# Mutational analysis of a minibinder designed against a ferric uptake regulation protein

Target, the ferric uptake regulation protein of Pelagibaculum spongiae: MIIFSVYLSMSTPCINNNHQHCIESALQRAEKVCRESGARFTAARRRVLELIWQNHHVVSAYDLLAQLQKDDPSAKPPTVYRALDFLLEQGLIHRVSSMNAFTRCDCRHESSDFQLMICSGCKRVQEIHIPDLPESLKQYAQSQNFKTSGAIVEIHGLCQHCQPVQTD

Starting binder, 81 residues: QNFNESDPEYFERFYGRRENYGGYEEQMRQLFMMIEEALEKREMLIEAIRSGDAKEIEKKREDLMDALDEIMELIREMLSQ

In silico complex, binder last:
């Protein structure tokens, strides 16, 4: 038996085969953040975060309400929007403003700078980290005498599974 | 009559706008819906008590308490404006 754990990788990605473990880790991080800030991590807040992490694609507030109502028919729209506002405020999810939707936050960085790849075919979303891009964007803005407070990059295209099949 | 909650644009337009959470009229609409939710959770708790299922009773009690806490938080936000 070979010991796999010589060191813990700080940037270990969430792999599809370990998806449930990633969800549990995200919920544990949220519980810790809430405990340290004195905020309540209610069942509704927990469920909304869980639903966002269960999806590999962006999720709208409407879809979240529909899913919540399957387990709790009494859920009303403010339950969803107040939970989303809480999760955004705590830095636990990202808003994808171009789509009025939400996605998970991998928490590998804490800035308002993040980059997403979004498939226009299946709506799958992946947070990525392109080295040097945030600094390059900041430097260009400074050259135009523009003070940045953050930059969000969305890359829209087709994933491997949504691309046309090459017939030649 | 009732809002068409199956219409994504309507739902996002009236409940998802970021800048409208602080408006008094919008806060009153939210408060009304949150009270409706709490009243439904009260009925679910009563039904669980009648069934005698201890796990369901505790879950429905916690759900009701969370709904009441959300109402109190909104009221606190309204009073701080």

The site was largely helical. In the starting design, binder helix 1 lay against target Ala61, Tyr62, Leu65, Pro77 and Tyr81. Helix 2 followed the target's Asp72–Lys76 loop onto Pro78 and Thr79, and helix 3 presented carboxylates to target Arg40, Arg45 and Arg82.

All structures and binding outcomes here were computed, not measured. Mutations refer to the binder, and each variant was compared with its parent, the best design up to that point.

## 1. Met65Glu

Met65, in helix 3, had no persistent contact with the target. Replacing it with glutamate left predicted affinity essentially unchanged. The new carboxylate found no lasting partner either, and the starting design remained the parent.

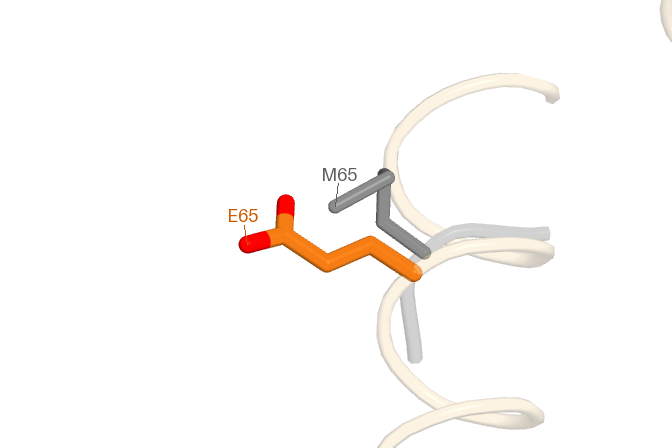
Met65Glu, with the old side chain gray and the new one orange; target residues, blue in these close-ups, are too distant to appear. These views use one predicted model apiece and draw its polar contacts as dashes; the discussion ignores those that don't recur across predictions.

## 2. Tyr10Gln

Tyr10, in helix 1, did not engage the target. The glutamine variant ranked level with the parent and was not retained. Gln10 also stayed clear of the interface, although binder Glu36 gained contact with target Lys76 and binder Glu37 lost some of its hold on that loop.

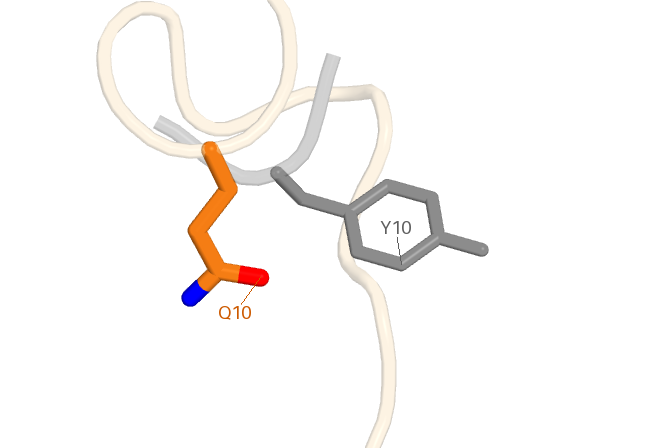
Tyr10Gln, with no target residue near enough to draw.

## 3. Lys41Arg

Lys41, in helix 2, formed a salt bridge with target Asp72 and a hydrogen bond to target Ser74. Arginine was disfavored by the calculation, even though it kept both interactions. Binder Glu36 and Glu37 rearranged as in variant 2, where this had cost nothing, so the contacts did not explain the result.

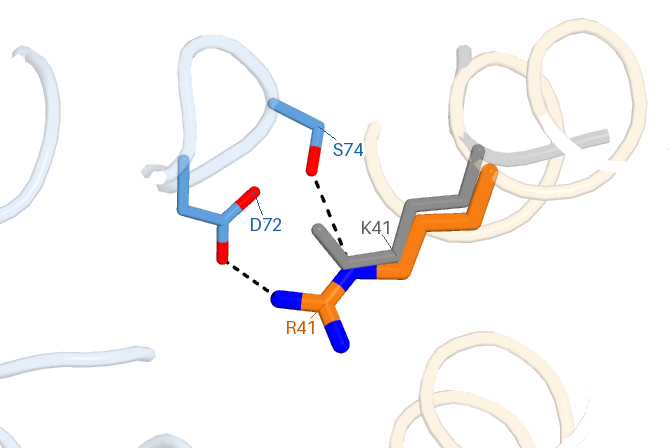
Lys41Arg beside target Asp72 and Ser74.

## 4. Arg18His, Glu37Gly and Leu74Glu

Binder Arg18, in a loop, grazed target Arg95, and binder Leu74, in helix 3, grazed target Arg82. Glu37, in helix 2, lay along target Ser74, Ala75 and Lys76, hydrogen bonding to the Lys76 backbone and to Thr79. Predicted affinity fell sharply, and no reliable binding arrangement emerged. Glycine removes all side-chain interactions and tends to weaken helices, making Glu37Gly a plausible cause, though it was not isolated.

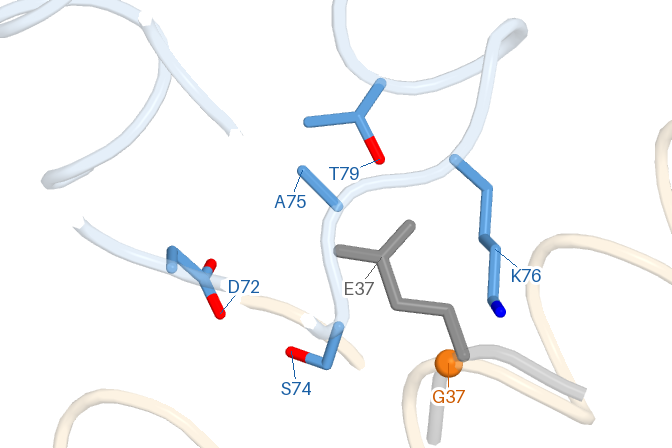
Glu37Gly with target Asp72, Ser74, Ala75, Lys76 and Thr79.

## 5. Glu77Leu

Binder Glu77, in helix 3, was salt-bridged to target Arg82. The leucine variant ranked far lower and could not be placed on the target with confidence. Leucine cannot offset the arginine's charge, suggesting that this ion pair helped anchor helix 3.

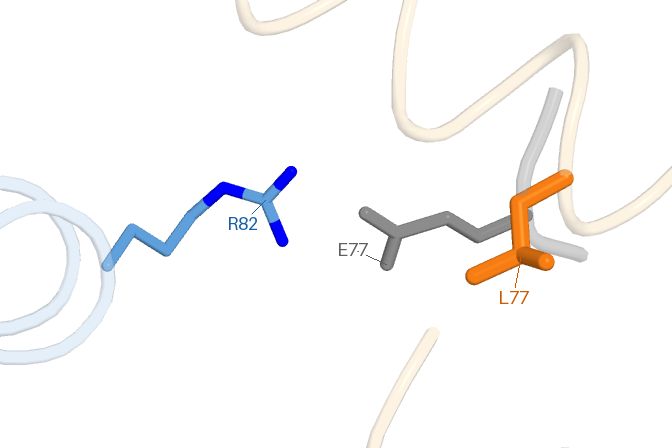
Glu77Leu overlaid on the parent's pose, beside target Arg82.

## 6. Tyr10Gln, Phe14Leu and Glu26Phe

Tyr10 and Phe14 in helix 1 and Glu26 in helix 2 all lacked stable target contacts. Together, the mutations were expected to enhance affinity, and this variant became the parent.

None of the new side chains engaged the target. Instead, binder Phe3 settled against target Leu65 and Pro77, and the binder's Glu5 backbone hydrogen bonded to target Tyr62, while binder Glu37 lost contact with target Ala75 and Lys76. The benefit may have been indirect, through repositioning of the binder's N-terminus. Tyr10Gln had been neutral alone, but the individual contributions were unresolved.

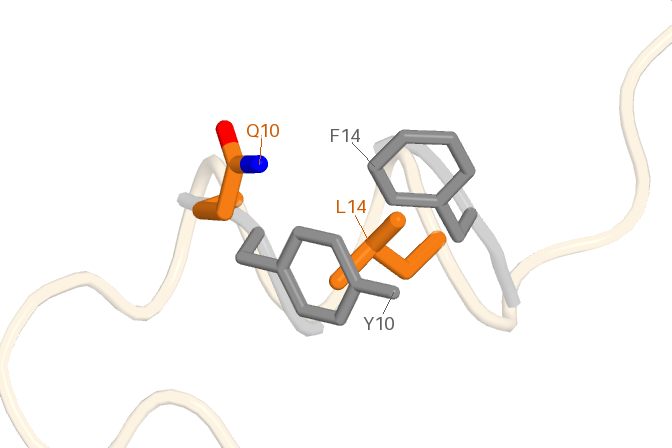
Phe14Leu and Tyr10Gln, with no target residue within drawing range.

## 7. Phe11Ala

Phe11, in helix 1, nestled among target Ala61, Tyr62, Leu65, Pro77 and Tyr81. Predicted affinity decreased with alanine. Ala11 made no lasting contact, and binder Phe3 parted from target Pro77. A methyl group was probably too small to cover this hydrophobic patch.

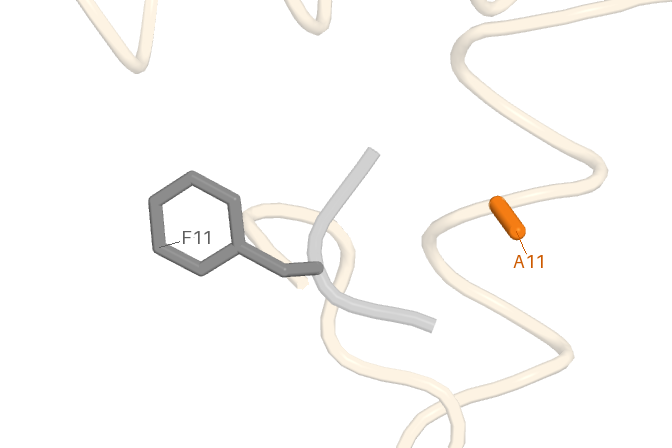
Phe11Ala, with the parent overlaid on the variant's pose and no target residue near enough to draw.

## 8. Glu37Asn

In the current parent, Glu37 touched target Ser74 and hydrogen bonded to target Thr79, while lying near the like charge of target Asp72. Asparagine was strongly disfavored by the calculation. Asn37 bonded to Ser74 but no longer reached Thr79, and binder Met44 lost contact with Ser74. Glutamate's reach and its bond to Thr79 apparently outweighed any repulsion from Asp72.

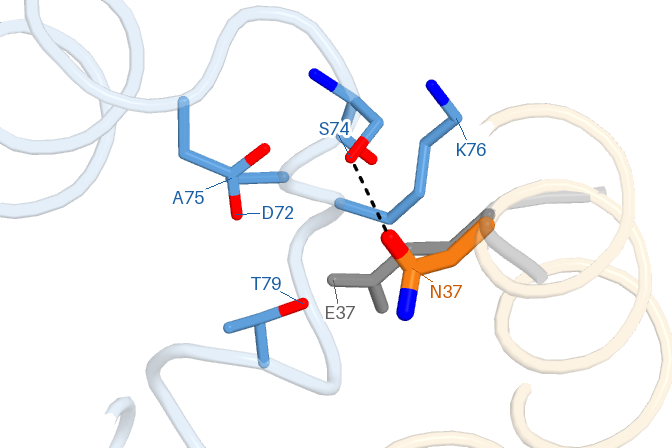
Glu37Asn with target Asp72, Ser74, Ala75, Lys76 and Thr79.

## 9. Tyr15Glu, Tyr21Leu and Arg50Glu

Tyr15, in helix 1, rested on target Pro77 and Tyr81, whereas Tyr21 in a loop and Arg50 in helix 2 had no regular partners in this parent. The variant ranked much lower. None of the replacements engaged the target, and binder Phe3 left target Leu65 and Pro77. Exchanging Tyr15's ring for a charge beside a nonpolar surface was the likeliest cause, although the other mutations may have contributed.

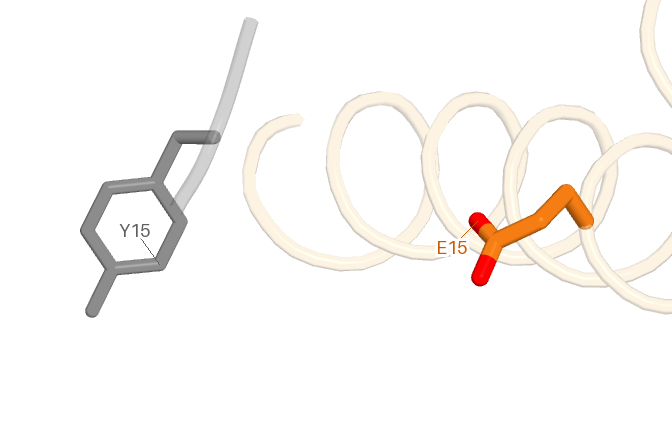
Tyr15Glu, with the parent overlaid on the variant's pose and no target residue within drawing range.

## 10. Lys60Ser

Binder Lys60, in helix 3, had no sustained target contact. With serine, predicted affinity increased, and the mutation was carried forward into a new parent. The serine did not engage the target either. Binder Phe3 gained contact with target Lys76, while the Glu5 backbone bond to target Tyr62 and the Met44 contact with target Pro73 disappeared. These remote changes offered no clear explanation.

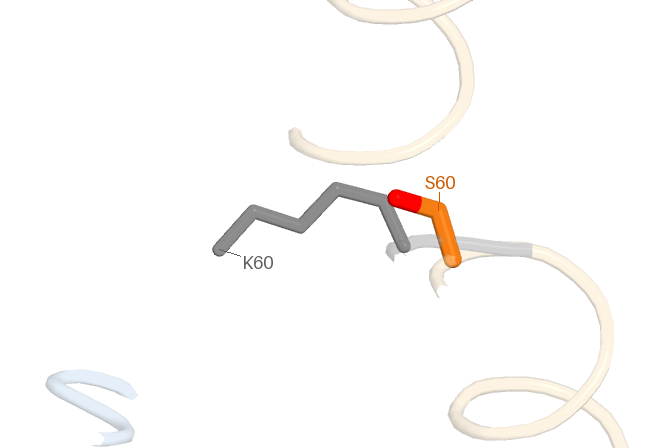
Lys60Ser, with no target residue close enough to show.

## 11. Gln30Met, Met65Glu and Asp69Ala

Gln30, in helix 2, lay against target Pro78. In helix 3, binder Met65 had no partner and binder Asp69 formed a salt bridge with target Arg40. The combination was expected to reduce affinity substantially. Met30 still met Pro78, and Glu65 brushed Arg40, but Ala69 could only lean against that arginine. Binder Phe3 also left target Lys76 and Pro77. Since Met65Glu had been neutral in the starting design, the lost salt bridge was a reasonable suspect, without excluding Gln30Met.

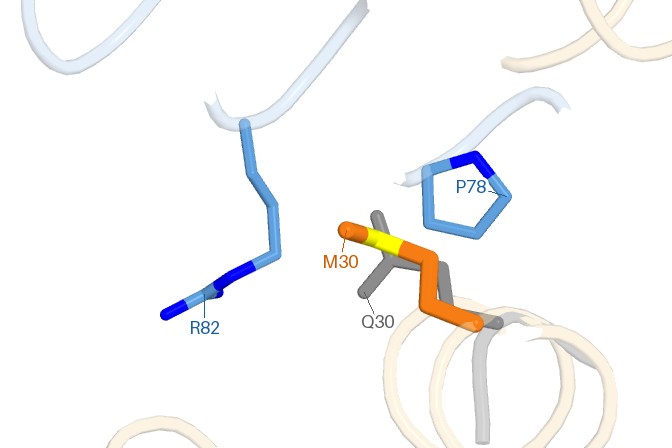
Gln30Met near target Pro78 and Arg82.

## 12. Arg17Gln, Glu36His and Glu37Asp

Loop residue Arg17 formed a salt bridge with target Asp85. In helix 2, Glu36 touched target Lys76 and Glu37 hydrogen bonded to target Thr79. The calculation heavily disfavored this variant and gave no dependable pose. Aspartate keeps the charge at position 37 but shortens the side chain, consistent with a need for reach. Losing the charges at positions 17 and 36 could also have been responsible.

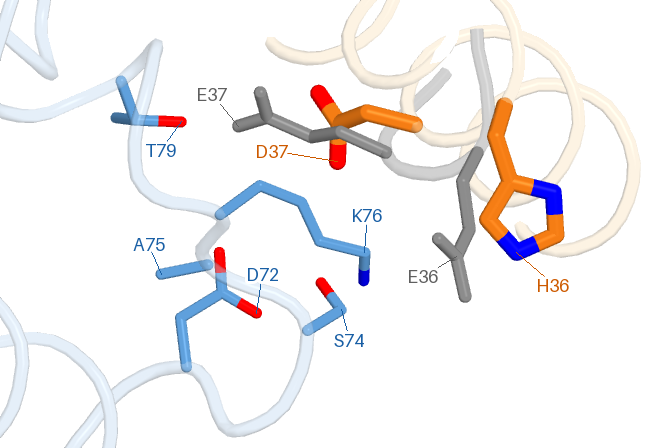
Glu37Asp and Glu36His with target Asp72, Ser74, Ala75, Lys76 and Thr79.

## 13. Phe11Leu

Phe11 still covered the patch formed by target Ala61, Tyr62, Leu65, Pro77 and Tyr81. With leucine, predicted affinity dropped steeply. Leu11 reached only Tyr62 and Pro77, and the binder's Asn4 and Ser6 backbones lost their hydrogen bonds to Tyr62. Taken with the alanine variant, this suggested that the patch needed the breadth of an aromatic ring.

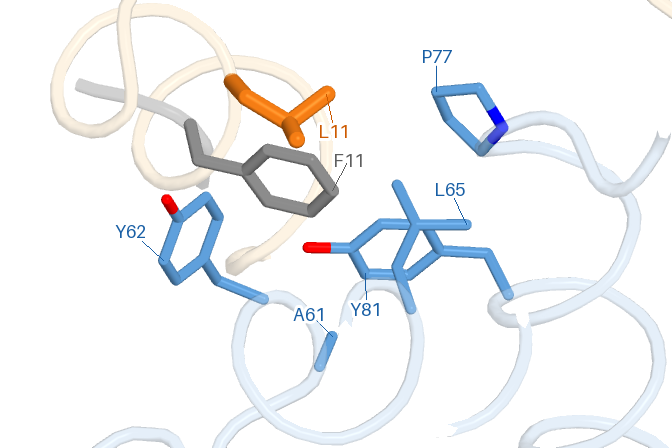
Phe11Leu among target Ala61, Tyr62, Leu65, Pro77 and Tyr81.

## 14. Leu74Asp

Binder Leu74, in helix 3, made only glancing contact with target Arg82. The aspartate variant ranked about the same, and the parent was kept. Asp74 formed a salt bridge with Arg82, but binder Glu70 and Glu77 already paired with that arginine, so another carboxylate may have added little. Binder Arg17 also drew near Arg82, possibly adding repulsion.

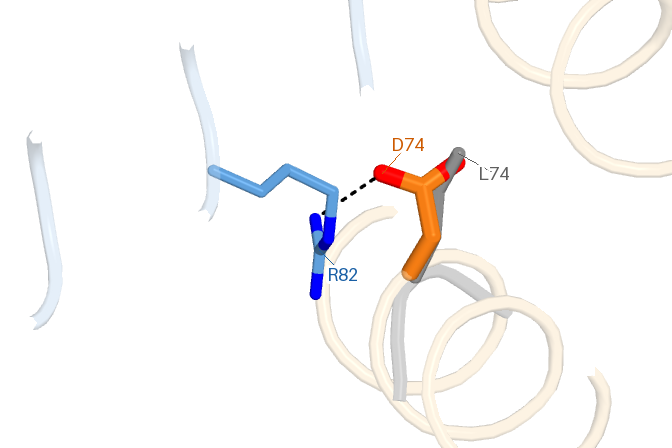
Leu74Asp beside target Arg82.

## 15. Glu12Gln

Glu12, in helix 1, hydrogen bonded to target Tyr81 and lay against both that residue and target Asn100. Glutamine was expected to reduce affinity markedly. Gln12 bonded to the Asn100 backbone instead, the binder shifted, and its Phe3 left target Lys76 and Pro77. Because the two side chains are similar in size, the carboxylate, a stronger acceptor for a tyrosine hydroxyl, was probably what mattered.

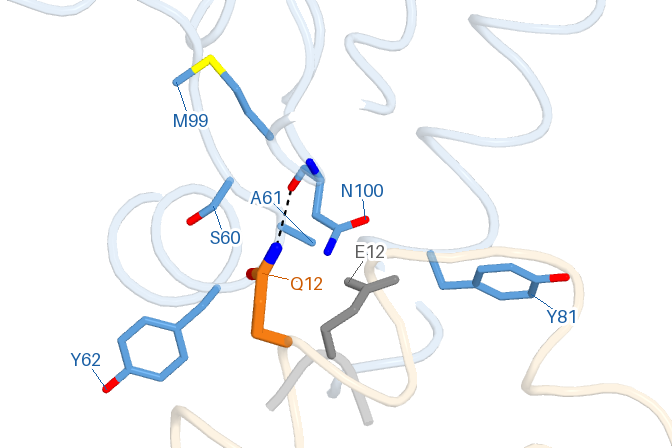
Glu12Gln with target Ser60, Ala61, Tyr62, Tyr81, Met99 and Asn100.

## 16. Glu12Ala

The same glutamate, which contacted target Tyr81 and Asn100, was truncated to alanine. This variant ranked far below the parent. Ala12 only skimmed Asn100, and the binder's N-terminus loosened as it had with glutamine. Both replacements lost the Tyr81 hydrogen bond, supporting a role for it in positioning helix 1.

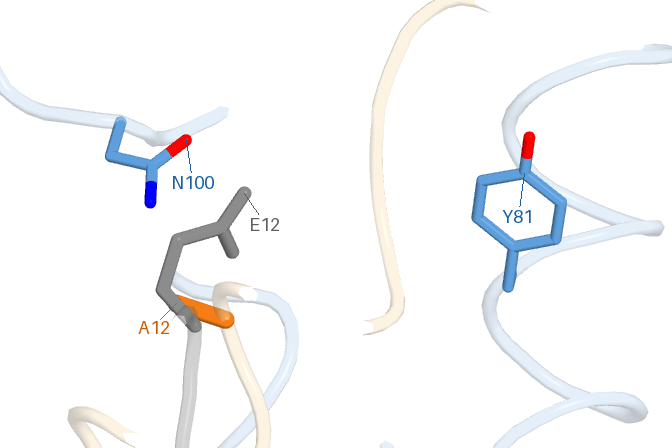
Glu12Ala near target Tyr81 and Asn100.

## 17. Asn4Tyr, Asp66Glu and Glu70Leu

Asn4, in the N-terminal loop, touched target Ala66 and bonded through its backbone to target Tyr62. In helix 3, binder Asp66 paired with target Arg40 and touched Thr42, while Glu70 bridged target Arg45 and Arg82. Predicted affinity decreased greatly.

Tyr4 kept the backbone bond and met target Leu65 and Pro77, while binder Phe3 lost Pro77. Glu66 traded its salt bridge for a hydrogen bond to the target's Ala43 backbone, and Leu70 had no stable partner. The lost ion pairs plausibly dominated, although no mutation was tested separately.

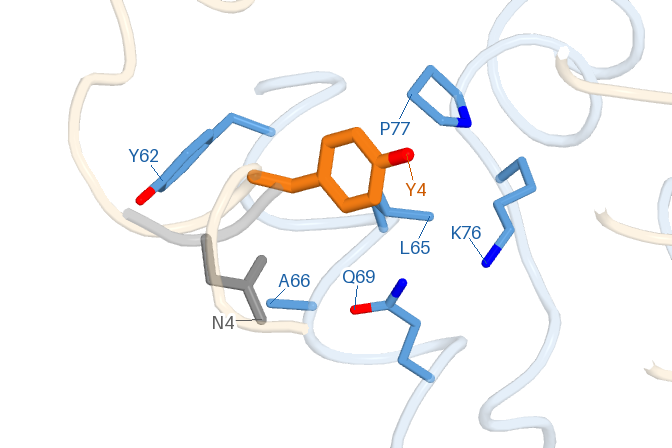
Asn4Tyr with target Tyr62, Leu65, Ala66, Gln69, Lys76 and Pro77.

## Final design and the preferences of the site

Variant 10 was the best design and ranked far higher than the start, with a confidently predicted interface. It carried Tyr10Gln, Phe14Leu, Glu26Phe and Lys60Ser, none of which made lasting contact with the target.

Final binder: QNFNESDPEQFERLYGRRENYGGYEFQMRQLFMMIEEALEKREMLIEAIRSGDAKEIEKSREDLMDALDEIMELIREMLSQ

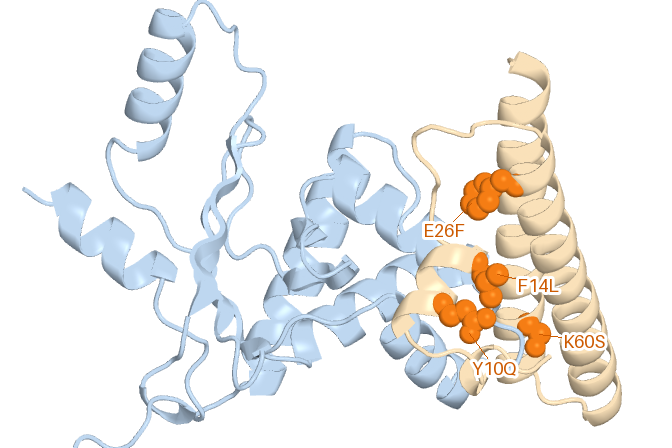
The final complex, with the target pale blue, the binder pale orange and side chains that differ from the start shown as orange spheres.

On the target's hydrophobic patch around Tyr62, Leu65, Pro77 and Tyr81, the predictions favored phenylalanine at binder position 11, flanked by Phe3 and, on less direct evidence, Tyr15. They favored glutamate at binder positions 12 and 37, reaching target Tyr81 and Thr79, and lysine over arginine at position 41, facing target Asp72. Against target Arg40, Arg45 and Arg82, they favored an acidic helix 3. The evidence was direct for binder Glu77 and came only from combined mutations for Asp66, Asp69 and Glu70.

The changes to avoid, by these calculations, were shrinking Phe11, neutralizing Glu12, shortening Glu37 and replacing salt-bridging carboxylates with nonpolar side chains. An extra salt bridge to target Arg82 brought no predicted gain. The computed improvements came from keeping the established contact residues and altering positions outside the interface.